Target, a bacterial HEPN domain-containing protein: MKPETTEWIDKAEGDRTVAQREMRAADPVWNVVSFLAQQCAEKYLKAFLEEHNIAFGKIHDLVVLLNSTGGLIPELDSQRQSLAHLSTFGIATRYPGAQADRRAAEDSMKTAESVRTVVRAKLQLP

Starting design, a 63-residue minibinder: VSIEDIFEFYAEYFGVLFRRYLAYRANAGNPRGAELAELFRRVIFGLAERLLDDLEDYEARQQ

The predicted pose of the binder on its target:
């Protein structure tokens, strides 16, 4: 694996670990969980693009990143709506967006874990 | 999206992550506490890099 790909994965794993710990905090901030879940998913998609030598910009939209894979990750096609929703937690908006509650944070983590599992399998990681 | 919207978006996340970092830093006598403080520090720096990227992208769109 390219050093750059390993770096993306290491950063994604850091975001995941911090998100998991926030879920267990005494007074969790659910927006932080959903934001870091989005970051984890984004970095895994960028890791895939990096390993396949596919150029990408400074993009936060997970559906745009998935489209950039050119159909190489068909396992995620059924999750496009969940990825679009998760993207909303990673993009600044003109007005305050919907605040994540516990359920939204749990759904965000589930989506991020799906992306992680699929991408790690594609990269032949445990 | 204004520059203020971008700063406001990141401000909450910085605030929470710094508070968690400081709590683990205060318990860095425990090896696990030190390891967690370093992890949160790295995530905070990653957030700062993302903020700078978004600001640069904002400035590019104003031209």
């Amino acid at each position: 694996m390219k050093p750059e790909t390993t770096e993306w994965i290491d950063k994604a794993e850091g975001d995941r670990t911090v998100a998991q710990r926030e879920m267990r905090a005494a007074d969790p901030v659910w927006n932080v969980v959903s934001f870091l879940a989005q970051q984890c998913a984004e970095k895994y998609l960028k890791a895939f693009l990096e390993e396949h030598n596919i150029a990408f910009g400074k993009i936060h939209d997970l559906v745009v990143l998935l489209n950039s894979t050119g159909g190489l990750i068909p396992e995620l096609d059924s999750q496009r709506q969940s990825l679009a929703h998760l993207s909303t937690f990673g993009i600044a908006t003109r007005y305050p967006g919907a605040q994540a509650d516990r359920r939204a944070a749990e759904d965000s983590m589930k989506t991020a874990e799906s992306v992680r599992t699929v991408v790690r399998a594609k990269l032949q990681l445990p | 999206v204004s520059i203020e919207d971008i700063f406001e978006f990141y401000a909450e996340y910085f605030g929470v992550l710094f508070r968690r970092y400081l709590a683990y830093r205060a318990n860095a006598g425990n090896p696990r506490g030190a390891e967690l403080a370093e992890l949160f520090r790295r995530v905070i720096f990653g957030l700062a890099e993302r903020l700078l990227d978004d600001l640069e992208d904002y400035e590019a769109r104003q031209q």

The site on the target is largely helical. It includes nonpolar surface around V18, V32 and F35, charged residues such as R21, E22 and E42, and loops carrying K58, H60 and R94. The binder faces it with two helices. All structures and binding outcomes here come from computational predictions of the complex, not from measurements.

Each trial alters the baseline, meaning the best design so far, which at first is the starting design. Substitutions always refer to the binder.

## Trial 1: D5E

Q: Is D5E likely to improve, impair or maintain binding?

A: It likely maintains binding. Position 5, in the first helix, rests against target R94 as either aspartate or glutamate. The longer side chain keeps the charge and adds no contact, so the baseline stands.

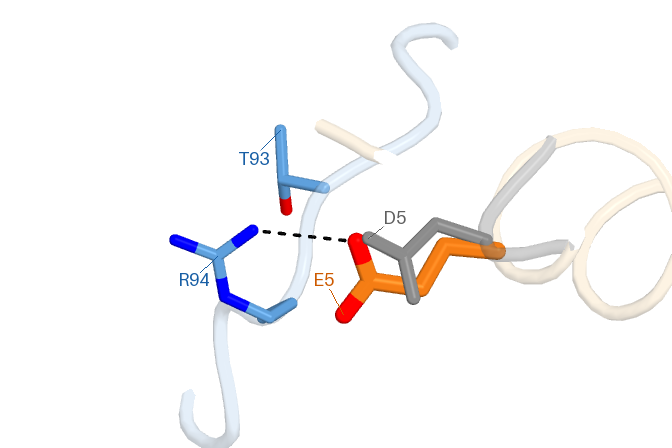
D5E near target T93 and R94, with the old side chain in gray, the new one in orange and target residues in blue. Dashes in these pictures mark polar contacts in a single prediction; the discussion ignores those that don't recur across predictions.

## Trial 2: Y13E

Q: In predicted binding, is Y13E an improvement or a regression over the baseline?

A: Neither; it performs on par. Y13, in the first helix, lies against target N31, V32 and F35, while glutamate keeps only F35. The binder's neighboring E12 gains a hydrogen bond to target N31, which may offset the lost packing. The substitution is not kept.

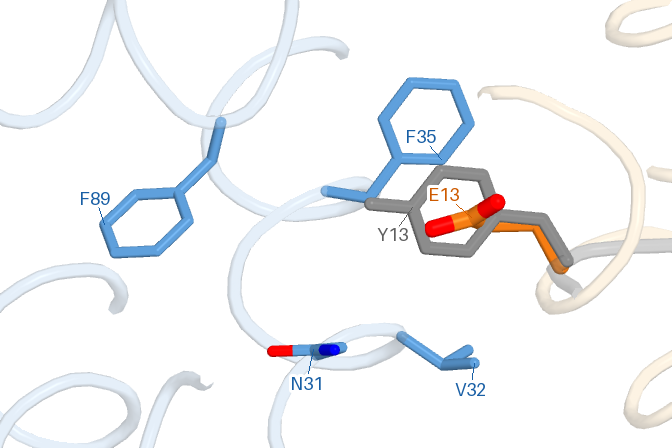
Y13E with target N31, V32, F35 and F89.

## Trial 3: R20A

Q: What does R20A do to the modelled strength of the complex?

A: It weakens it. R20 reaches from the first helix to form a salt bridge with target E22, whereas alanine is short, uncharged and makes no lasting contact. Losing that charge pair plausibly explains the drop in this particular design. R20 stays.

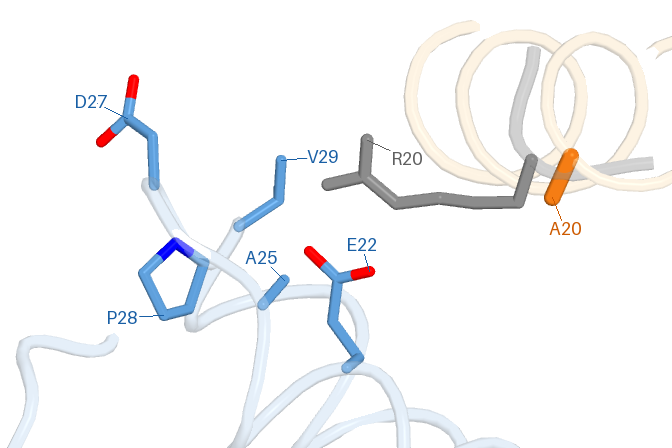
R20A with target E22, A25, D27, P28 and V29.

## Trial 4: V1I and E56Y

Q: Is the variant with V1I and E56Y likely to gain or lose affinity?

A: Likely neither; affinity probably holds. At the binder's N-terminus, isoleucine extends valine's contact with target T93 to A92 and R94. In the second helix, tyrosine gives up E56's salt bridge with target K58 and only grazes it. The effects may cancel, or both may be small. Neither substitution is kept.

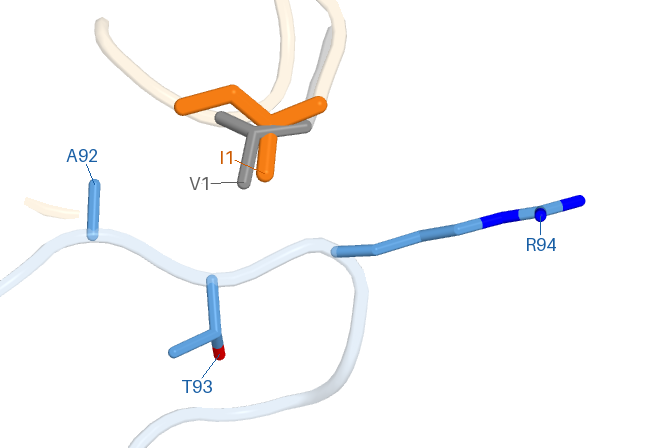
V1I with target A92, T93 and R94.

## Trial 5: R50Q

Q: Is R50Q predicted to bind worse than the baseline?

A: Yes, it is worse. From the second helix, R50 lies against target F35, Q39 and H60, forms a salt bridge with E42, and hydrogen-bonds to Q38, Q39, H60 and the backbone of G90. Glutamine retains only the Q39 hydrogen bond and packing against H60. This polar patch seems to need arginine's reach, charge and multiple hydrogen-bond donors, so R50 stays.

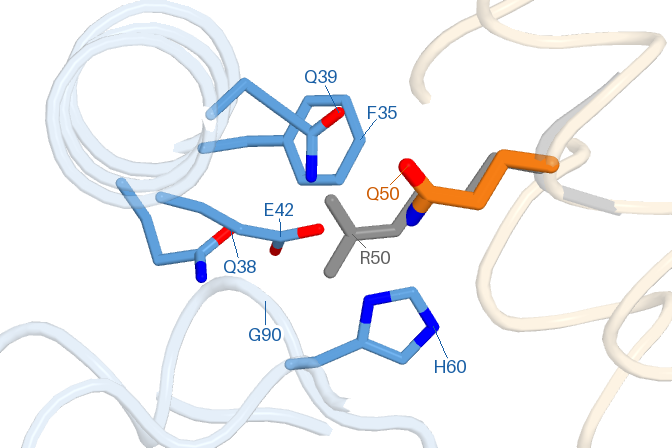
R50Q with target F35, Q38, Q39, E42, H60 and G90.

## Trial 6: V16L

Q: Would you expect V16L to improve, impair or maintain binding?

A: It likely impairs binding. V16, in the first helix, nestles against target V29 and V32. Leucine keeps both contacts and also reaches target E22. The contacts show no obvious loss, though the bulkier nonpolar group may crowd that charged residue. Valine is retained.

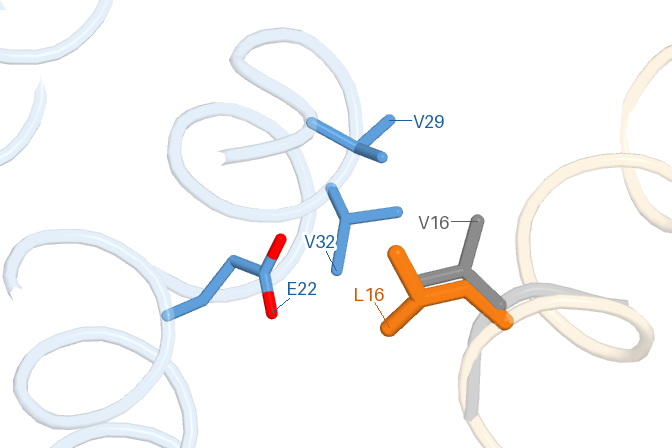
V16L with target E22, V29 and V32.

## Trial 7: D53E

Q: Does the predicted binding of D53E mark an improvement or a regression?

A: Neither; it matches the baseline. D53, in the second helix, touches target K58 and forms a salt bridge with it. Glutamate keeps the touch but loses the bridge despite having the same charge, which suggests that this pairing contributes little. The baseline is unchanged.

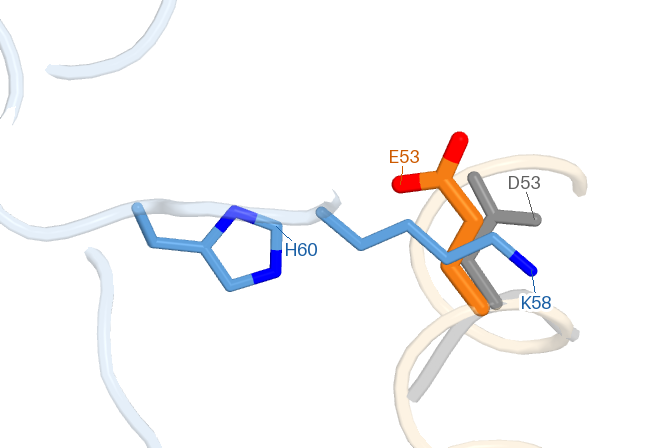
D53E with target K58 and H60.

## Trial 8: E12D and F40W

Q: What do E12D and F40W together do to the predicted strength of the complex?

A: They weaken it. In the first helix, E12 brushes target V29 and N31, and the shorter aspartate loses touch. In the second, tryptophan keeps F40's contact with target V18 and adds R21. Binder R20 also gains a salt bridge with target D27. These gains do not explain a decline, and neither substitution can be singled out. Both are dropped.

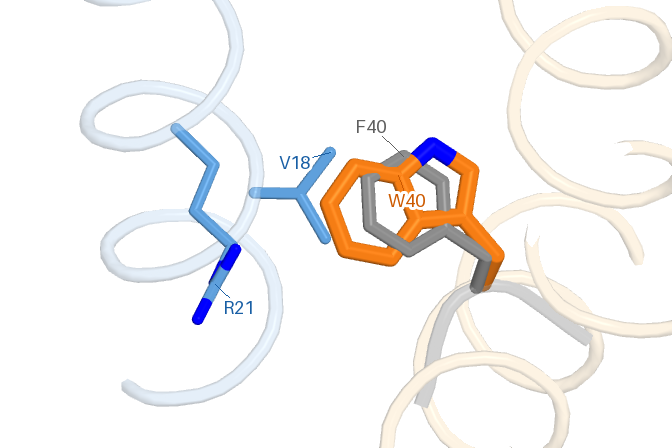
F40W with target V18 and R21.

## Trial 9: D53L

Q: Is D53L likely to gain or lose affinity for the target?

A: Probably neither. Leucine still leans on target K58 but cannot form aspartate's salt bridge. Together with D53E, this suggests that position 53 does not need a negative charge. The baseline keeps D53.

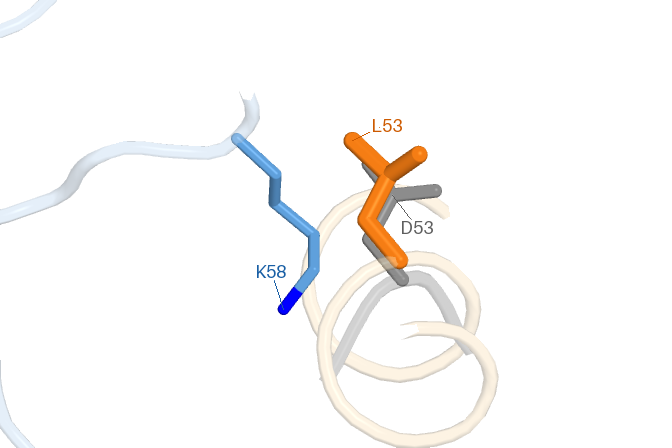
D53L with target K58.

## Trial 10: L39I

Q: Is L39I expected to bind worse than the baseline?

A: No, it is equivalent. Binder L39, in the second helix, covers target G14, T17 and V18. Isoleucine branches closer to the backbone and keeps G14 and T17 but misses V18. Binder F40 and V43 also cover V18, perhaps making that loss affordable. Leucine stays.

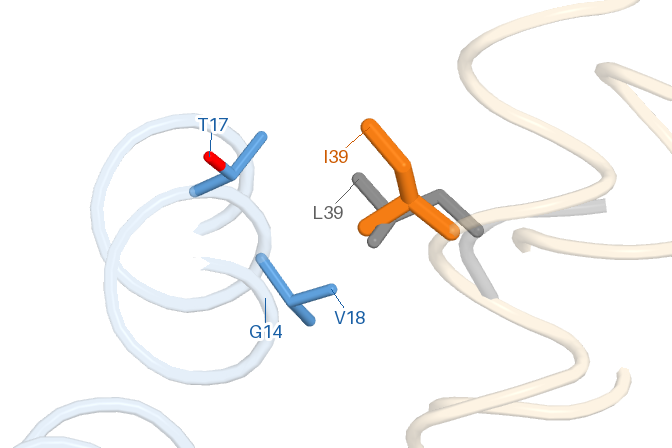
L39I with target G14, T17 and V18.

## Trial 11: V1R and L17F

Q: Are V1R and L17F together likely to improve, impair or maintain binding?

A: They likely impair it severely. Arginine loses V1's contact with target T93 and only skims A92. In the first helix, L17 lightly touches target V18, V32 and L36, whereas phenylalanine presses against V32 and L36. Binder Y13 also gains a hydrogen bond to the backbone of target N31.

The contacts do not account for so large a loss. The ring might be too bulky between the helices, or the new positive charge might be unwelcome near target R94, but the trial cannot separate these ideas. Both substitutions are discarded.

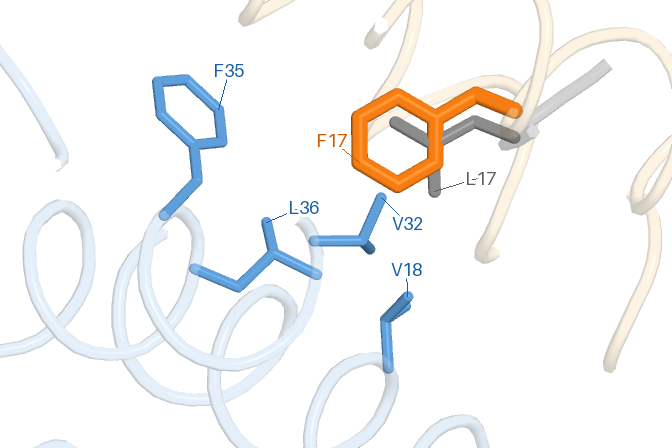
L17F with target V18, V32, F35 and L36.

## Trial 12: Y13I and F40Y

Q: In predicted binding, is the variant with Y13I and F40Y an improvement or a regression?

A: An improvement. Isoleucine at 13 keeps target V32 and F35, both good partners for a nonpolar side chain, and lets go of N31, which hydrogen-bonds to binder E12. Tyrosine at 40 keeps target V18 and adds R21, where a ring with a polar tip may suit the arginine. Elsewhere, binder R20 gains a salt bridge with target D27, and binder V1 leaves target T93.

Neither substitution can take the credit alone, especially as the N31, R21 and D27 gains have all appeared in variants that fared no better than the baseline. Both are carried into the new baseline.

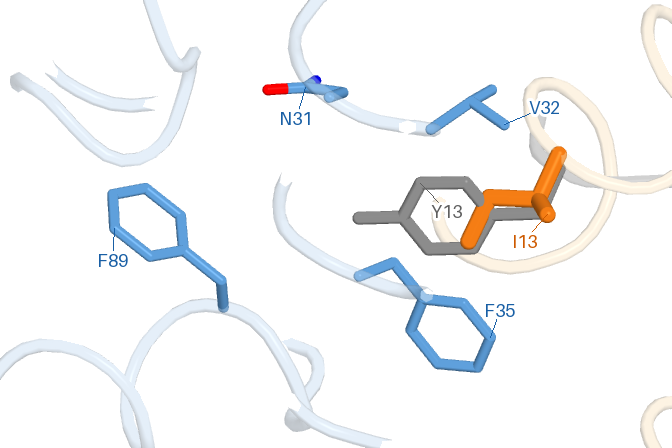
Y13I with target N31, V32, F35 and F89.

## Trial 13: R20G and D53Q

Q: What do R20G and D53Q do to the computed strength of the complex?

A: Nothing notable. Glycine removes R20's salt bridges with target E22 and D27, and glutamine touches target K58 without D53's bridge. The binder also loses the contacts of F9 with target G90, Y40 with target R21 and R50 with target E42. In exchange, binder V16 meets target E22, Y24 packs against target R21, and D57 pairs with target K58.

Those shifts may compensate. Given the earlier cost of R20A, the value of R20 appears to depend on its surroundings. Neither substitution is kept.

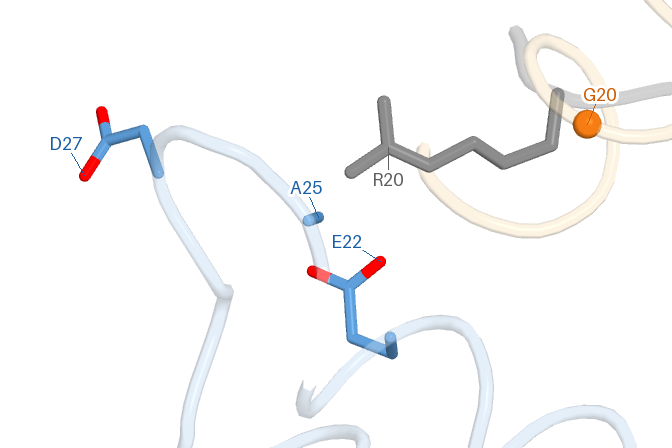
R20G with target E22, A25 and D27.

## Trial 14: L47T

Q: Is L47T likely to gain or lose affinity?

A: It is likely to gain affinity. Position 47, in the second helix, touches target F35 as either leucine or threonine, so the differences lie elsewhere. Binder V43, D53 and D54 gain contacts with target L36, H60 and I91, respectively. Binder F9 loses target G90 and A92, and R20 loses its bridge to target D27.

One interpretation is that the smaller side chain lets the second helix settle more snugly against the target. L47T joins Y13I and F40Y in the baseline.

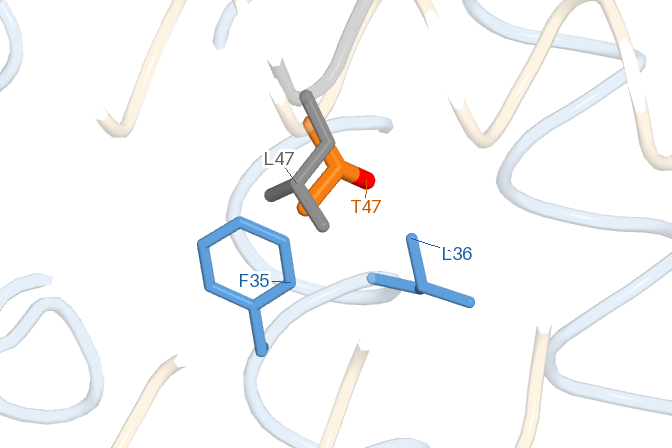
L47T with target F35 and L36.

## Trial 15: D53Y

Q: Is D53Y predicted to be a worse binder than the baseline?

A: No, it is about the same. D53 now touches target K58 and H60 and hydrogen-bonds to H60. Tyrosine touches both but hydrogen-bonds to the K58 backbone instead. Binder V1 and F9 gain contacts around target A92, while I13, V43 and D54 lose target V32, L36 and I91, respectively. The trade appears even, and D53 remains.

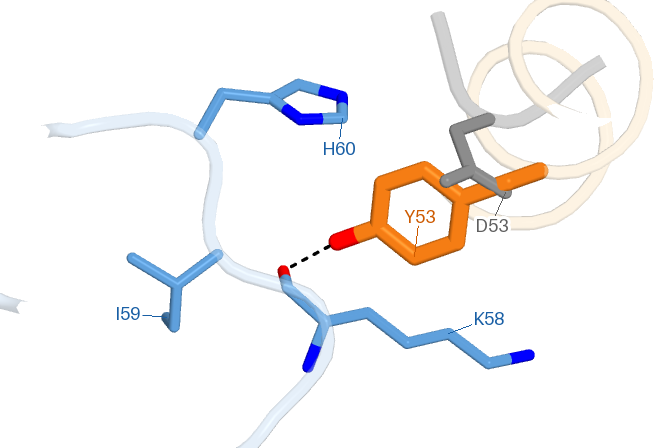
D53Y with target K58, I59 and H60.

## Trial 16: L39I

Q: On the current baseline, is L39I likely to improve, impair or maintain binding?

A: It likely maintains binding. Isoleucine again holds target G14 and T17 and gives up V18. Binder D53 regains its salt bridge with target K58, while Y40 loses contact with target R21. Position 39 seems to accept either aliphatic shape in both settings, and the baseline keeps leucine.

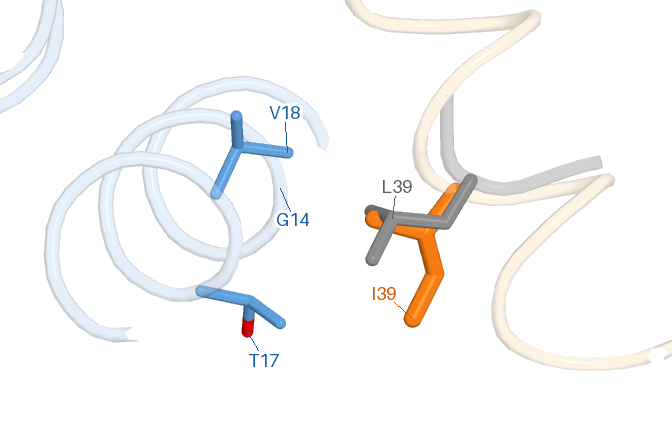
L39I with target G14, T17 and V18.

## Trial 17: D5Q and D53P

Q: For modelled binding, is the variant with D5Q and D53P an improvement or a regression?

A: A regression. D5 only grazes target I91 in this baseline, and glutamine makes no lasting contact. Proline at 53 keeps target K58 but loses H60. Binder I13, V43 and D54 lose target V32, L36 and I91, while F9 gains target G90 and A92 and E12 packs against target N31.

Similar shifts accompany D53Y at no cost, so they are an incomplete explanation. Proline lacks a backbone NH and may distort the second helix, but D5Q cannot be ruled out. Neither is kept.

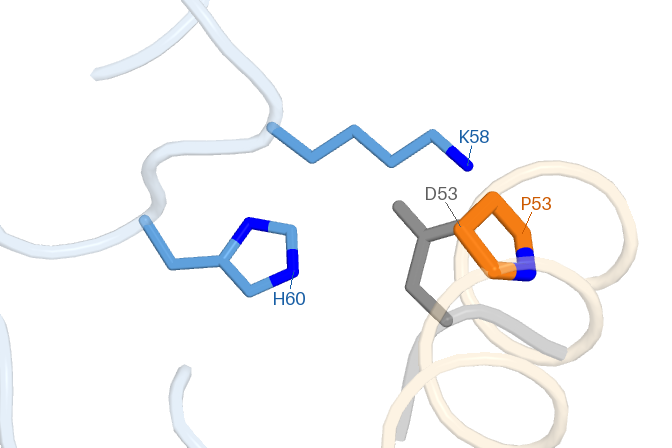
D53P with target K58 and H60.

## The resulting design

The best design overall comes from trial 14 and carries Y13I, F40Y and L47T. It is predicted to bind better than the starting design, and its interface is modelled with confidence.

Final sequence: VSIEDIFEFYAEIFGVLFRRYLAYRANAGNPRGAELAELYRRVIFGTAERLLDDLEDYEARQQ

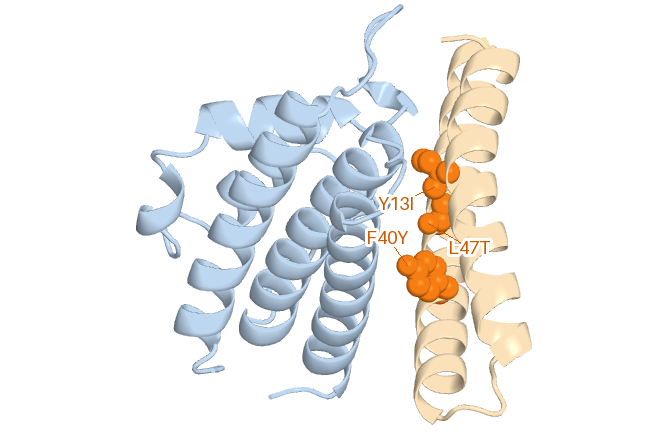
The whole final complex, with the target in pale blue, the binder in pale orange and the side chains that differ from the start as orange spheres.

## What this target wants from a binder

The predictions favor a well-fitted nonpolar core. The binder's first helix places F9, Y10 and I13 against target F35, and V16 against target V29 and V32. Its second helix covers target V18 with L39, Y40 and V43. Valine is preferred to leucine at binder position 16 and threonine to leucine at 47, while 39 accepts leucine or isoleucine. Isoleucine at 13 and tyrosine at 40 are favored as a pair, with Y40 hydrogen-bonding to target R21 in the final model.

Among polar contacts, the predictions most clearly support arginine at binder position 50, facing target Q38, E42 and H60. Binder R20 opposite target E22 is worth retaining, although its benefit depends on context. Position 53, beside target K58, tolerates acidic, amide, aliphatic and aromatic side chains.

The predictions argue against R50Q, V16L and, in the starting design, R20A. They also disfavor E12D with F40W, D5Q with D53P, and especially V1R with L17F, without showing which member of each pair is responsible. On this target, a larger side chain or an extra contact is no guarantee of better predicted binding.